Target, a haemophore haem-binding domain-containing protein from the Telluria group (possibly one domain of it): MKLRNISLATMLSVIACTVAAQAPAPAPAAQQTSATCVKQKLSSESLVSELLDEPAAREVLYKHVPALKGSDQFDMARSMPLRAIQPYAEETFTDKVLDAIDADLAKLPVCK

Starting binder, a 118-residue nanobody: QVKLEESGGGLVQAGGSLRLSCAASGRTFSTYNMGWFRQTPGKERELVAAIIAFNGSTHYADSVKGRFTISRDNAKSTVYLQMNSLKPEDTAVYYCAAKLLLSPKYYWGPGTQVTVSS

The two are predicted to dock like this:
Amino acid sequence: MKLRNISLATMLSVIACTVAAQAPAPAPAAQQTSATCVKQKLSSESLVSELLDEPAAREVLYKHVPALKGSDQFDMARSMPLRAIQPYAEETFTDKVLDAIDADLAKLPVCK
Amino acid sequence: QVKLEESGGGLVQAGGSLRLSCAASGRTFSTYNMGWFRQTPGKERELVAAIIAFNGSTHYADSVKGRFTISRDNAKSTVYLQMNSLKPEDTAVYYCAAKLLLSPKYYWGPGTQVTVSS
Repeated sequence: MKLRNISLATMLSVIACTVAAQAPAPAPAAQQTSATCVKQKLSSESLVSELLDEPAAREVLYKHVPALKGSDQFDMARSMPLRAIQPYAEETFTDKVLDAIDADLAKLPVCK
Repeated sequence: QVKLEESGGGLVQAGGSLRLSCAASGRTFSTYNMGWFRQTPGKERELVAAIIAFNGSTHYADSVKGRFTISRDNAKSTVYLQMNSLKPEDTAVYYCAAKLLLSPKYYWGPGTQVTVSS
């Protein structure tokens, strides 16, 4: 009676993530523990690693793309700008979604 | 959207080989993650092999490692599954599948039957 939730997307993403390890993003020069400030100004032109490793920016991504929450599908893409991923994920990262992400990222204060 | 069509299935003796092809039409093939699944009656589809669009990396089910090879030819909009050293337990309907990163949407071919006789 147990249903097995095996999906192509999950299998493909898991497979890719386990093969290629990227170096972690460089340590931030001055990182605050505040949930609302970020190390540097961020946008959809920022690296995936820069967005995911900043808690406030990560929450902006989760707000607009809930499928990212709990997913490791982006591990192999950490060294790419977010907007450069659009051709590979155009059903998820539409221009409208990326523009909305940019608007919310622009509201995040840079830590002093 | 992408439309997929498999070919190359059939009947083969154990120890033999087959090459499955999946032709894609519609949108640009090169950005889609591609995979082969198989299904026997009464069981769920299982992933056999996958190839990732972004970096070309591949994955195989443990049961087919060393025997099956997935490849893609972006110029021909085609993905292949080379199946060597076939066993009766490889008998199944084989489906080509395509998916963009993070999308819930799958594109499936109609499937092709592979039957391995002992």

The site centres on a helical stretch of the target, including L68, F74, M76, P87 and Y88, and the loop from A89 to F93, which carries the acidic E90 and E91. The nanobody meets it with T31 from CDR1, residues 52 to 54 from CDR2 and much of CDR3, and also starts with contacts near the target's N-terminus. Numbering is sequential along each chain and follows no antibody scheme. Nothing here is measured: structures and binding effects alike are computed.

The first candidate, L102W in CDR3, is predicted to bind more tightly than the start. Leucine lies against the target's L68, Q73, F74, T92 and F93. Tryptophan also reaches A67, I85 and A89 and hydrogen bonds to S71, while the pose shifts and its backbone hydrogen bond moves from Q73 to T92. The indole probably fills this largely hydrophobic pocket better. This becomes the reference, the best design so far, on which new replacements are made and judged.

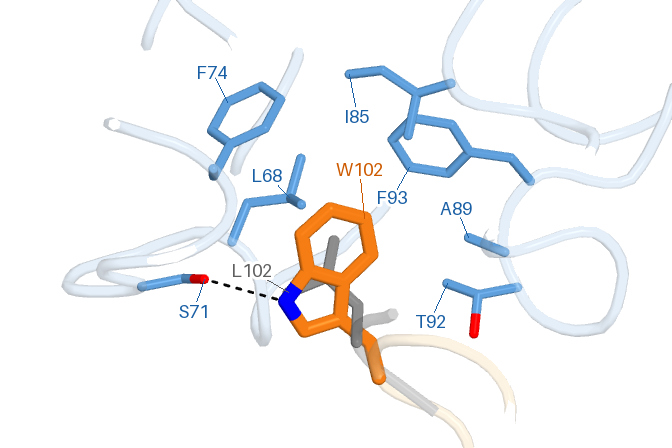
L102W, with the old side chain gray, the new one orange, and target residues including L68, S71, I85 and F93 blue. Each close-up shows one of several predicted models, with close polar atoms joined by dashes; the text counts only contacts that most of the models share.

Next door, S103N gives a predicted loss. Both serine and asparagine touch the target's E91 and hydrogen bond to it, so the contacts do not explain the difference. S103 stays.

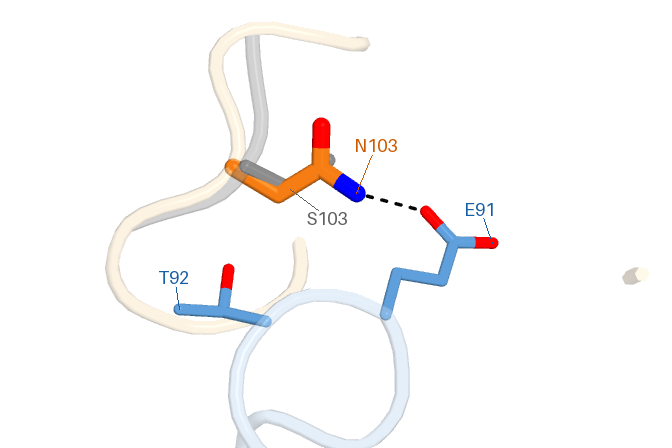
S103N beside target E91 and T92.

L100N, also in CDR3, is predicted to bind more weakly. Leucine rests on the target's Y88 and E91, whereas asparagine sits against A89 and E91 and hydrogen bonds to the backbone of E90 and E91. Those bonds may not repay the lost contact with the Y88 ring.

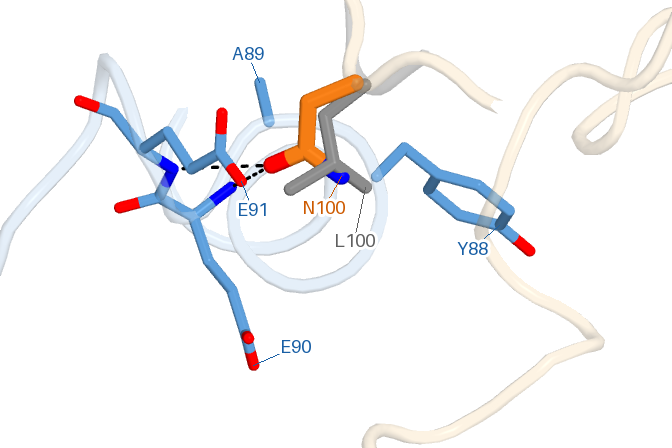
L100N with target Y88 to E91, the old binder overlaid on the new pose.

In CDR1, Y32R leaves predicted binding about the same. Tyrosine has no consistent contact with the target, while arginine forms a salt bridge to its E90. An ion pair can cost as much in lost hydration as it returns, which may be the case here. The reference keeps Y32.

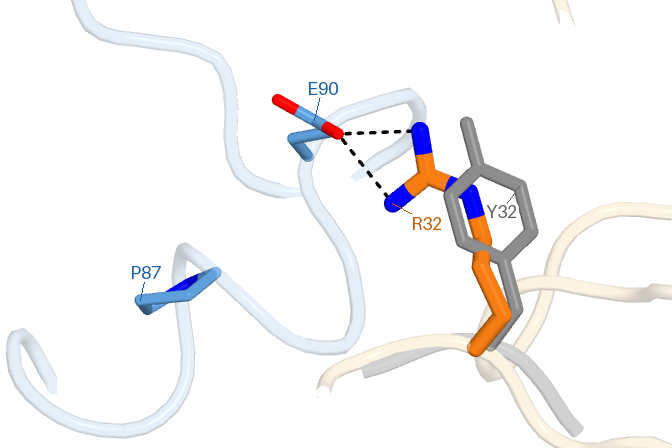
Y32R near target P87 and E90.

W102N brings a large predicted loss. The candidate cannot be placed reliably on the target, so its contacts are unknown. A small polar amide is presumably a poor substitute for an indole among the target's L68, F74, I85 and F93.

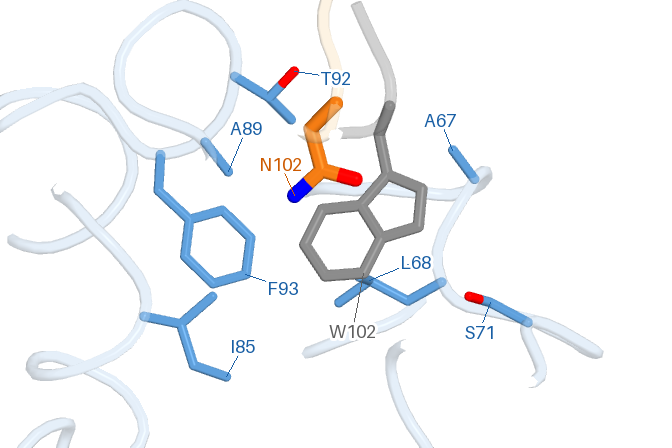
W102N overlaid on the earlier pose, among target residues including L68, S71, I85 and F93.

With L100K, the nanobody is predicted to bind more tightly. Lysine keeps leucine's contacts with the target's Y88 and E91, adds packing and a salt bridge with E90, and hydrogen bonds to the P87 backbone. Unlike asparagine, it seems to offer both a hydrocarbon stretch for the aromatic ring and a charged tip for the acidic loop. The reference now carries K100 and W102.

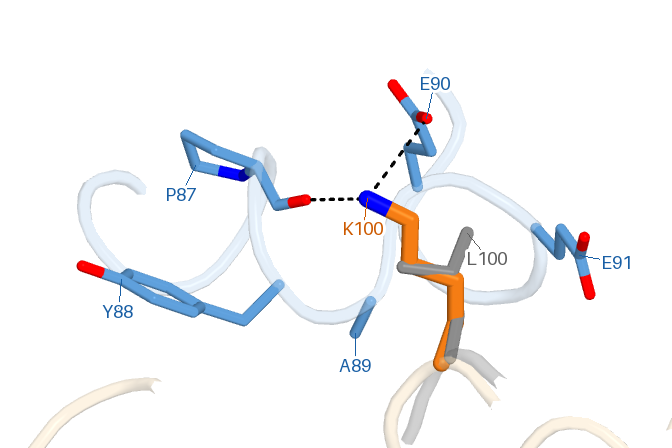
L100K alongside target P87 to E91.

The CDR2 replacement A53T weakens predicted binding. Either residue touches the target's Y88, but with threonine the binder's F54 loses target M76, and its K100 loses target E91. The branched side chain may nudge its neighbours out of place, and alanine is retained.

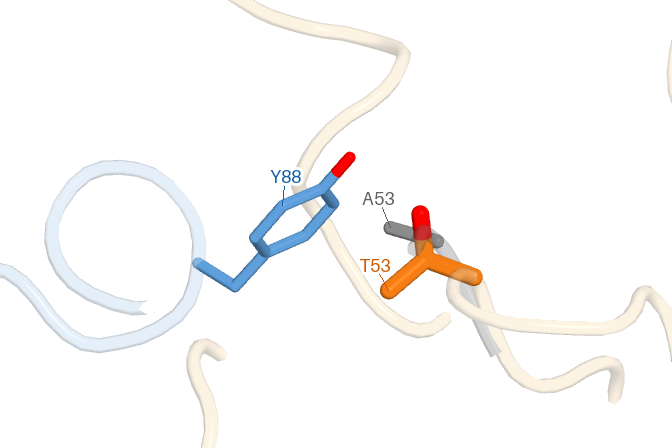
A53T against target Y88.

W102R is predicted to bind far more weakly, and no reliable pose emerges. Tryptophan's partners on the target, such as A67, L68, F74 and I85, are mostly nonpolar. Arginine has length, but burying its charge there is likely to be costly.

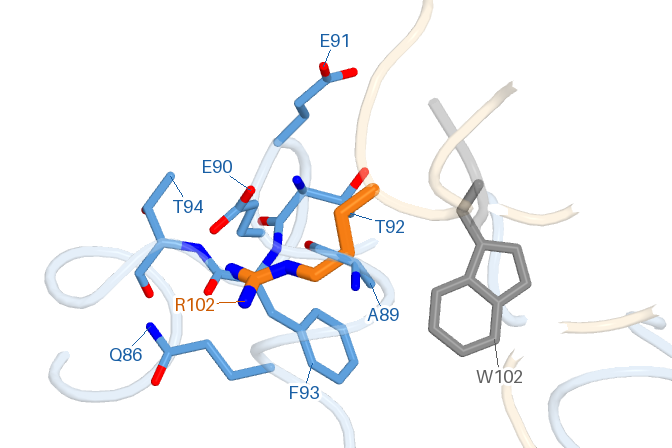
W102R overlaid on the earlier pose, near target residues including Q86, E90, E91 and F93.

Back in CDR1, T31V produces a large predicted loss. Valine touches the target's P87 and Y88 just as threonine does, though the binder's K100 loses contact with target E91. The replacement swaps a hydroxyl for a methyl, and T31 hydrogen bonds to the P87 backbone in the starting model, so polarity may matter. That bond is not evident in the current reference, however, leaving the size of the loss poorly explained.

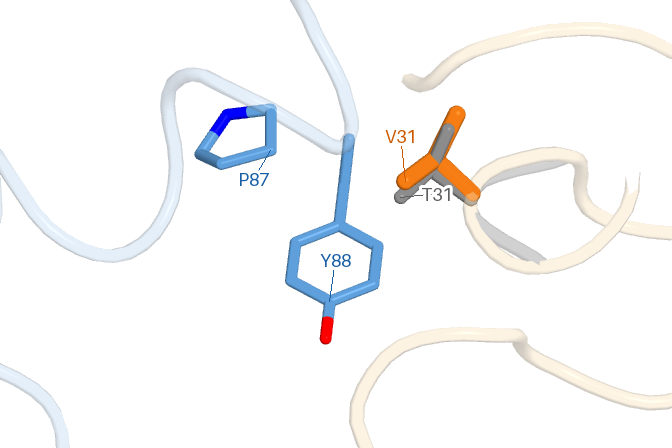
T31V with target P87 and Y88, the old binder overlaid on the new pose.

At the same position, T31R is predicted to bind more weakly. Arginine keeps the target's P87 and gains a salt bridge to E90, but gives up Y88, and the binder's K100 stops packing against E90 and E91. The two positive side chains may compete for the same acidic patch. T31 stays.

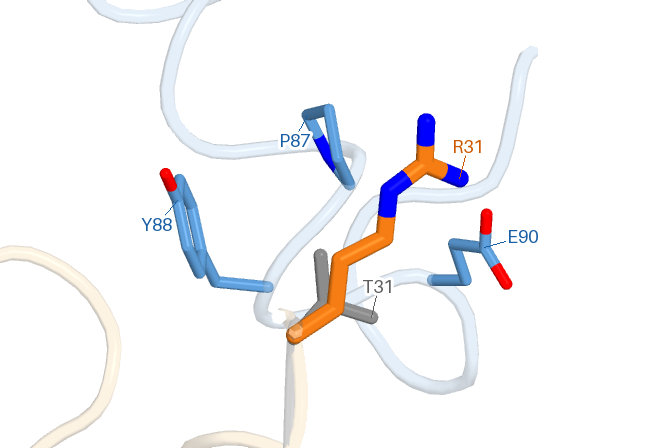
T31R beside target P87, Y88 and E90.

Y107P, at the end of CDR3, gives a predicted loss. Tyrosine only grazes the target's E91, and proline makes no lasting contact. The pose shifts and the binder's K100 loses E91, suggesting that proline's constrained backbone alters how the loop is presented.

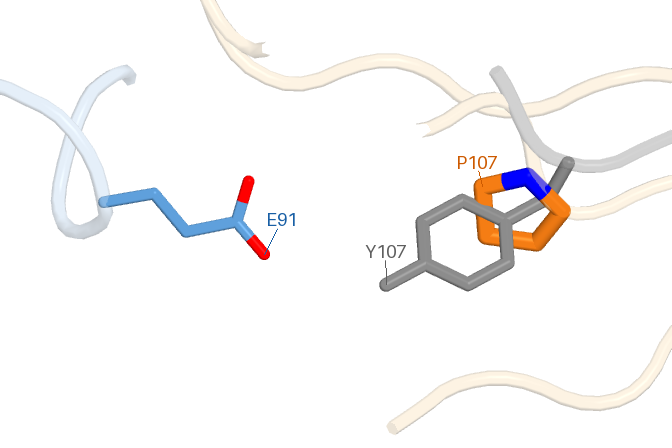
Y107P near target E91.

Predicted binding is essentially unchanged by F54W in CDR2. Both rings cover the target's M76, A77, M80 and Y88, and tryptophan adds a hydrogen bond to Q73. Phenylalanine apparently supplies what this patch needs already, and it remains in the reference.

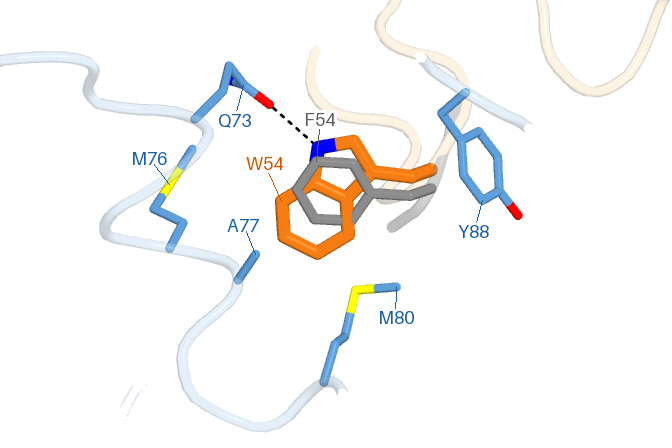
F54W among target Q73, M76, A77, M80 and Y88.

Nearby, I52L yields a predicted gain. Isoleucine has no persistent target contact in the reference, whereas leucine lies against the target's Q73 in a shifted pose. The two are isomers, so the benefit probably comes from shape, with the branch one carbon farther from the backbone. L52 joins K100 and W102 in the reference.

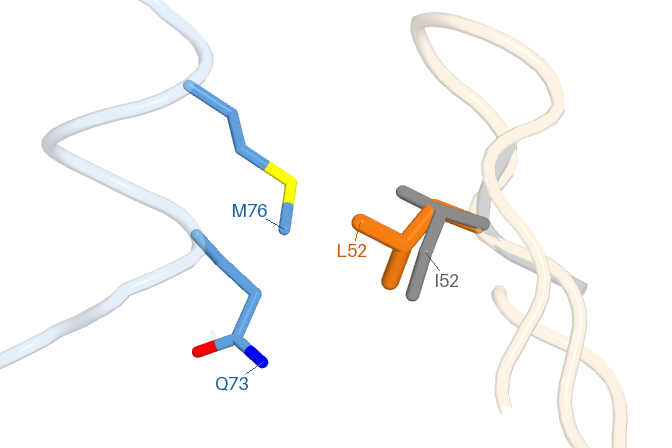
I52L beside target Q73 and M76.

The W102Y candidate is predicted to bind much more weakly. Tyrosine keeps the target's L68, I85 and F93 and the backbone bond to T92, but loses A67, F74, A89 and the S71 hydrogen bond, engaging D75 instead. As the pose moves, the binder's N33 and F37 meet target F74, while its L52 and L101 leave Q73. An aromatic ring alone seems insufficient without the indole's size and hydrogen bonding geometry.

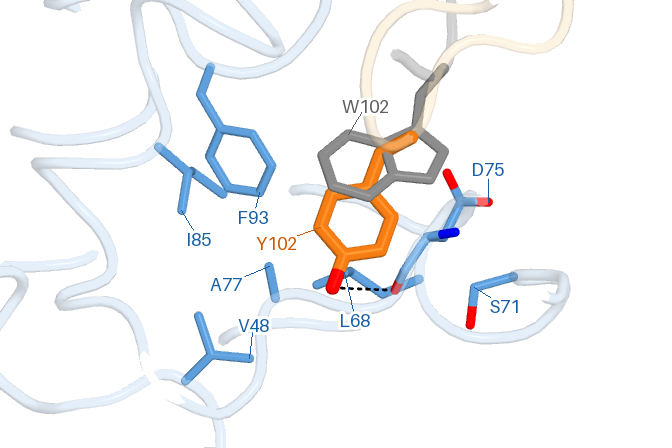
W102Y among target residues including L68, S71, D75, I85 and F93.

Restoring the original leucine with K100L causes a large predicted loss. Leucine touches the target's Y88 and E91 but cannot make the E90 salt bridge or the hydrogen bond to the P87 backbone, and the binder's L52 also loses target Q73. This supports the inference that lysine's charged tip matters.

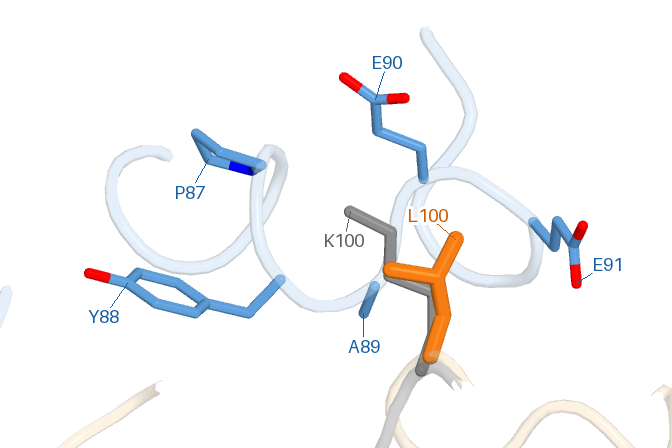
K100L with target P87 to E91, the old binder overlaid on the new pose.

L101W in CDR3 is predicted to bind far more weakly. Both residues contact the target's Y88 and A89 and form a main-chain hydrogen bond with Y88. Tryptophan reaches A77 and I85, but the pose shifts and target Q73 is lost by both this residue and the binder's L52. The extra bulk probably disturbs the surrounding fit, so L101 is kept.

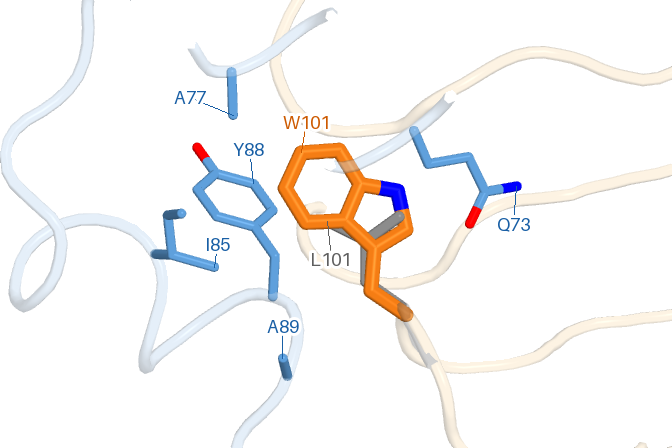
L101W with target Q73, A77, I85, Y88 and A89, the old binder overlaid on the new pose.

The best design overall combines I52L, L100K and L102W, has a confidently modelled interface, and is predicted to bind far more tightly than the start: QVKLEESGGGLVQAGGSLRLSCAASGRTFSTYNMGWFRQTPGKERELVAAILAFNGSTHYADSVKGRFTISRDNAKSTVYLQMNSLKPEDTAVYYCAAKKLWSPKYYWGPGTQVTVSS

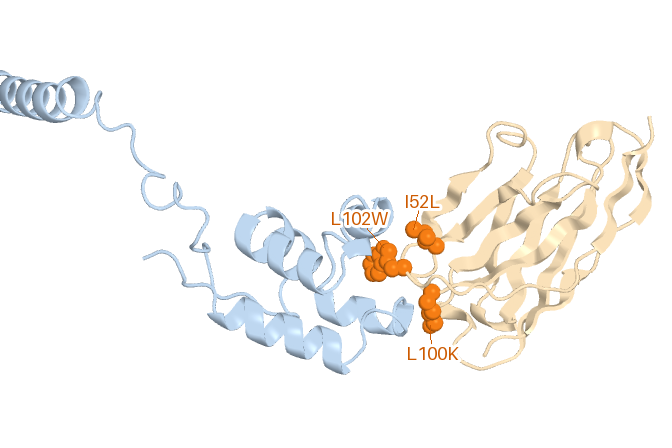
The final complex, with the target pale blue, the binder pale orange and the side chains that differ from the start as orange spheres.

For this target, the predictions favor an interface carried by binder positions 100 to 103. Position 102 wants tryptophan, which fills the pocket around target L68, F74, I85 and F93 and hydrogen bonds to S71; asparagine, arginine and even tyrosine bring large predicted losses. Position 100 suits lysine, which lies on target Y88 while reaching E90 and the P87 backbone. Leucine is preferred to the bulkier tryptophan at 101, and serine to asparagine at 103, opposite target E91.

Around that core, the predictions favor threonine at binder position 31 beside target P87, leucine at 52 against Q73, a small alanine at 53 against Y88, and an aromatic ring at 54 over M76 and M80. They argue against proline at 107 and against trading contact with target Y88 for new polar bonds. An added salt bridge or hydrogen bond does not by itself ensure a predicted gain, so check which existing contacts it displaces.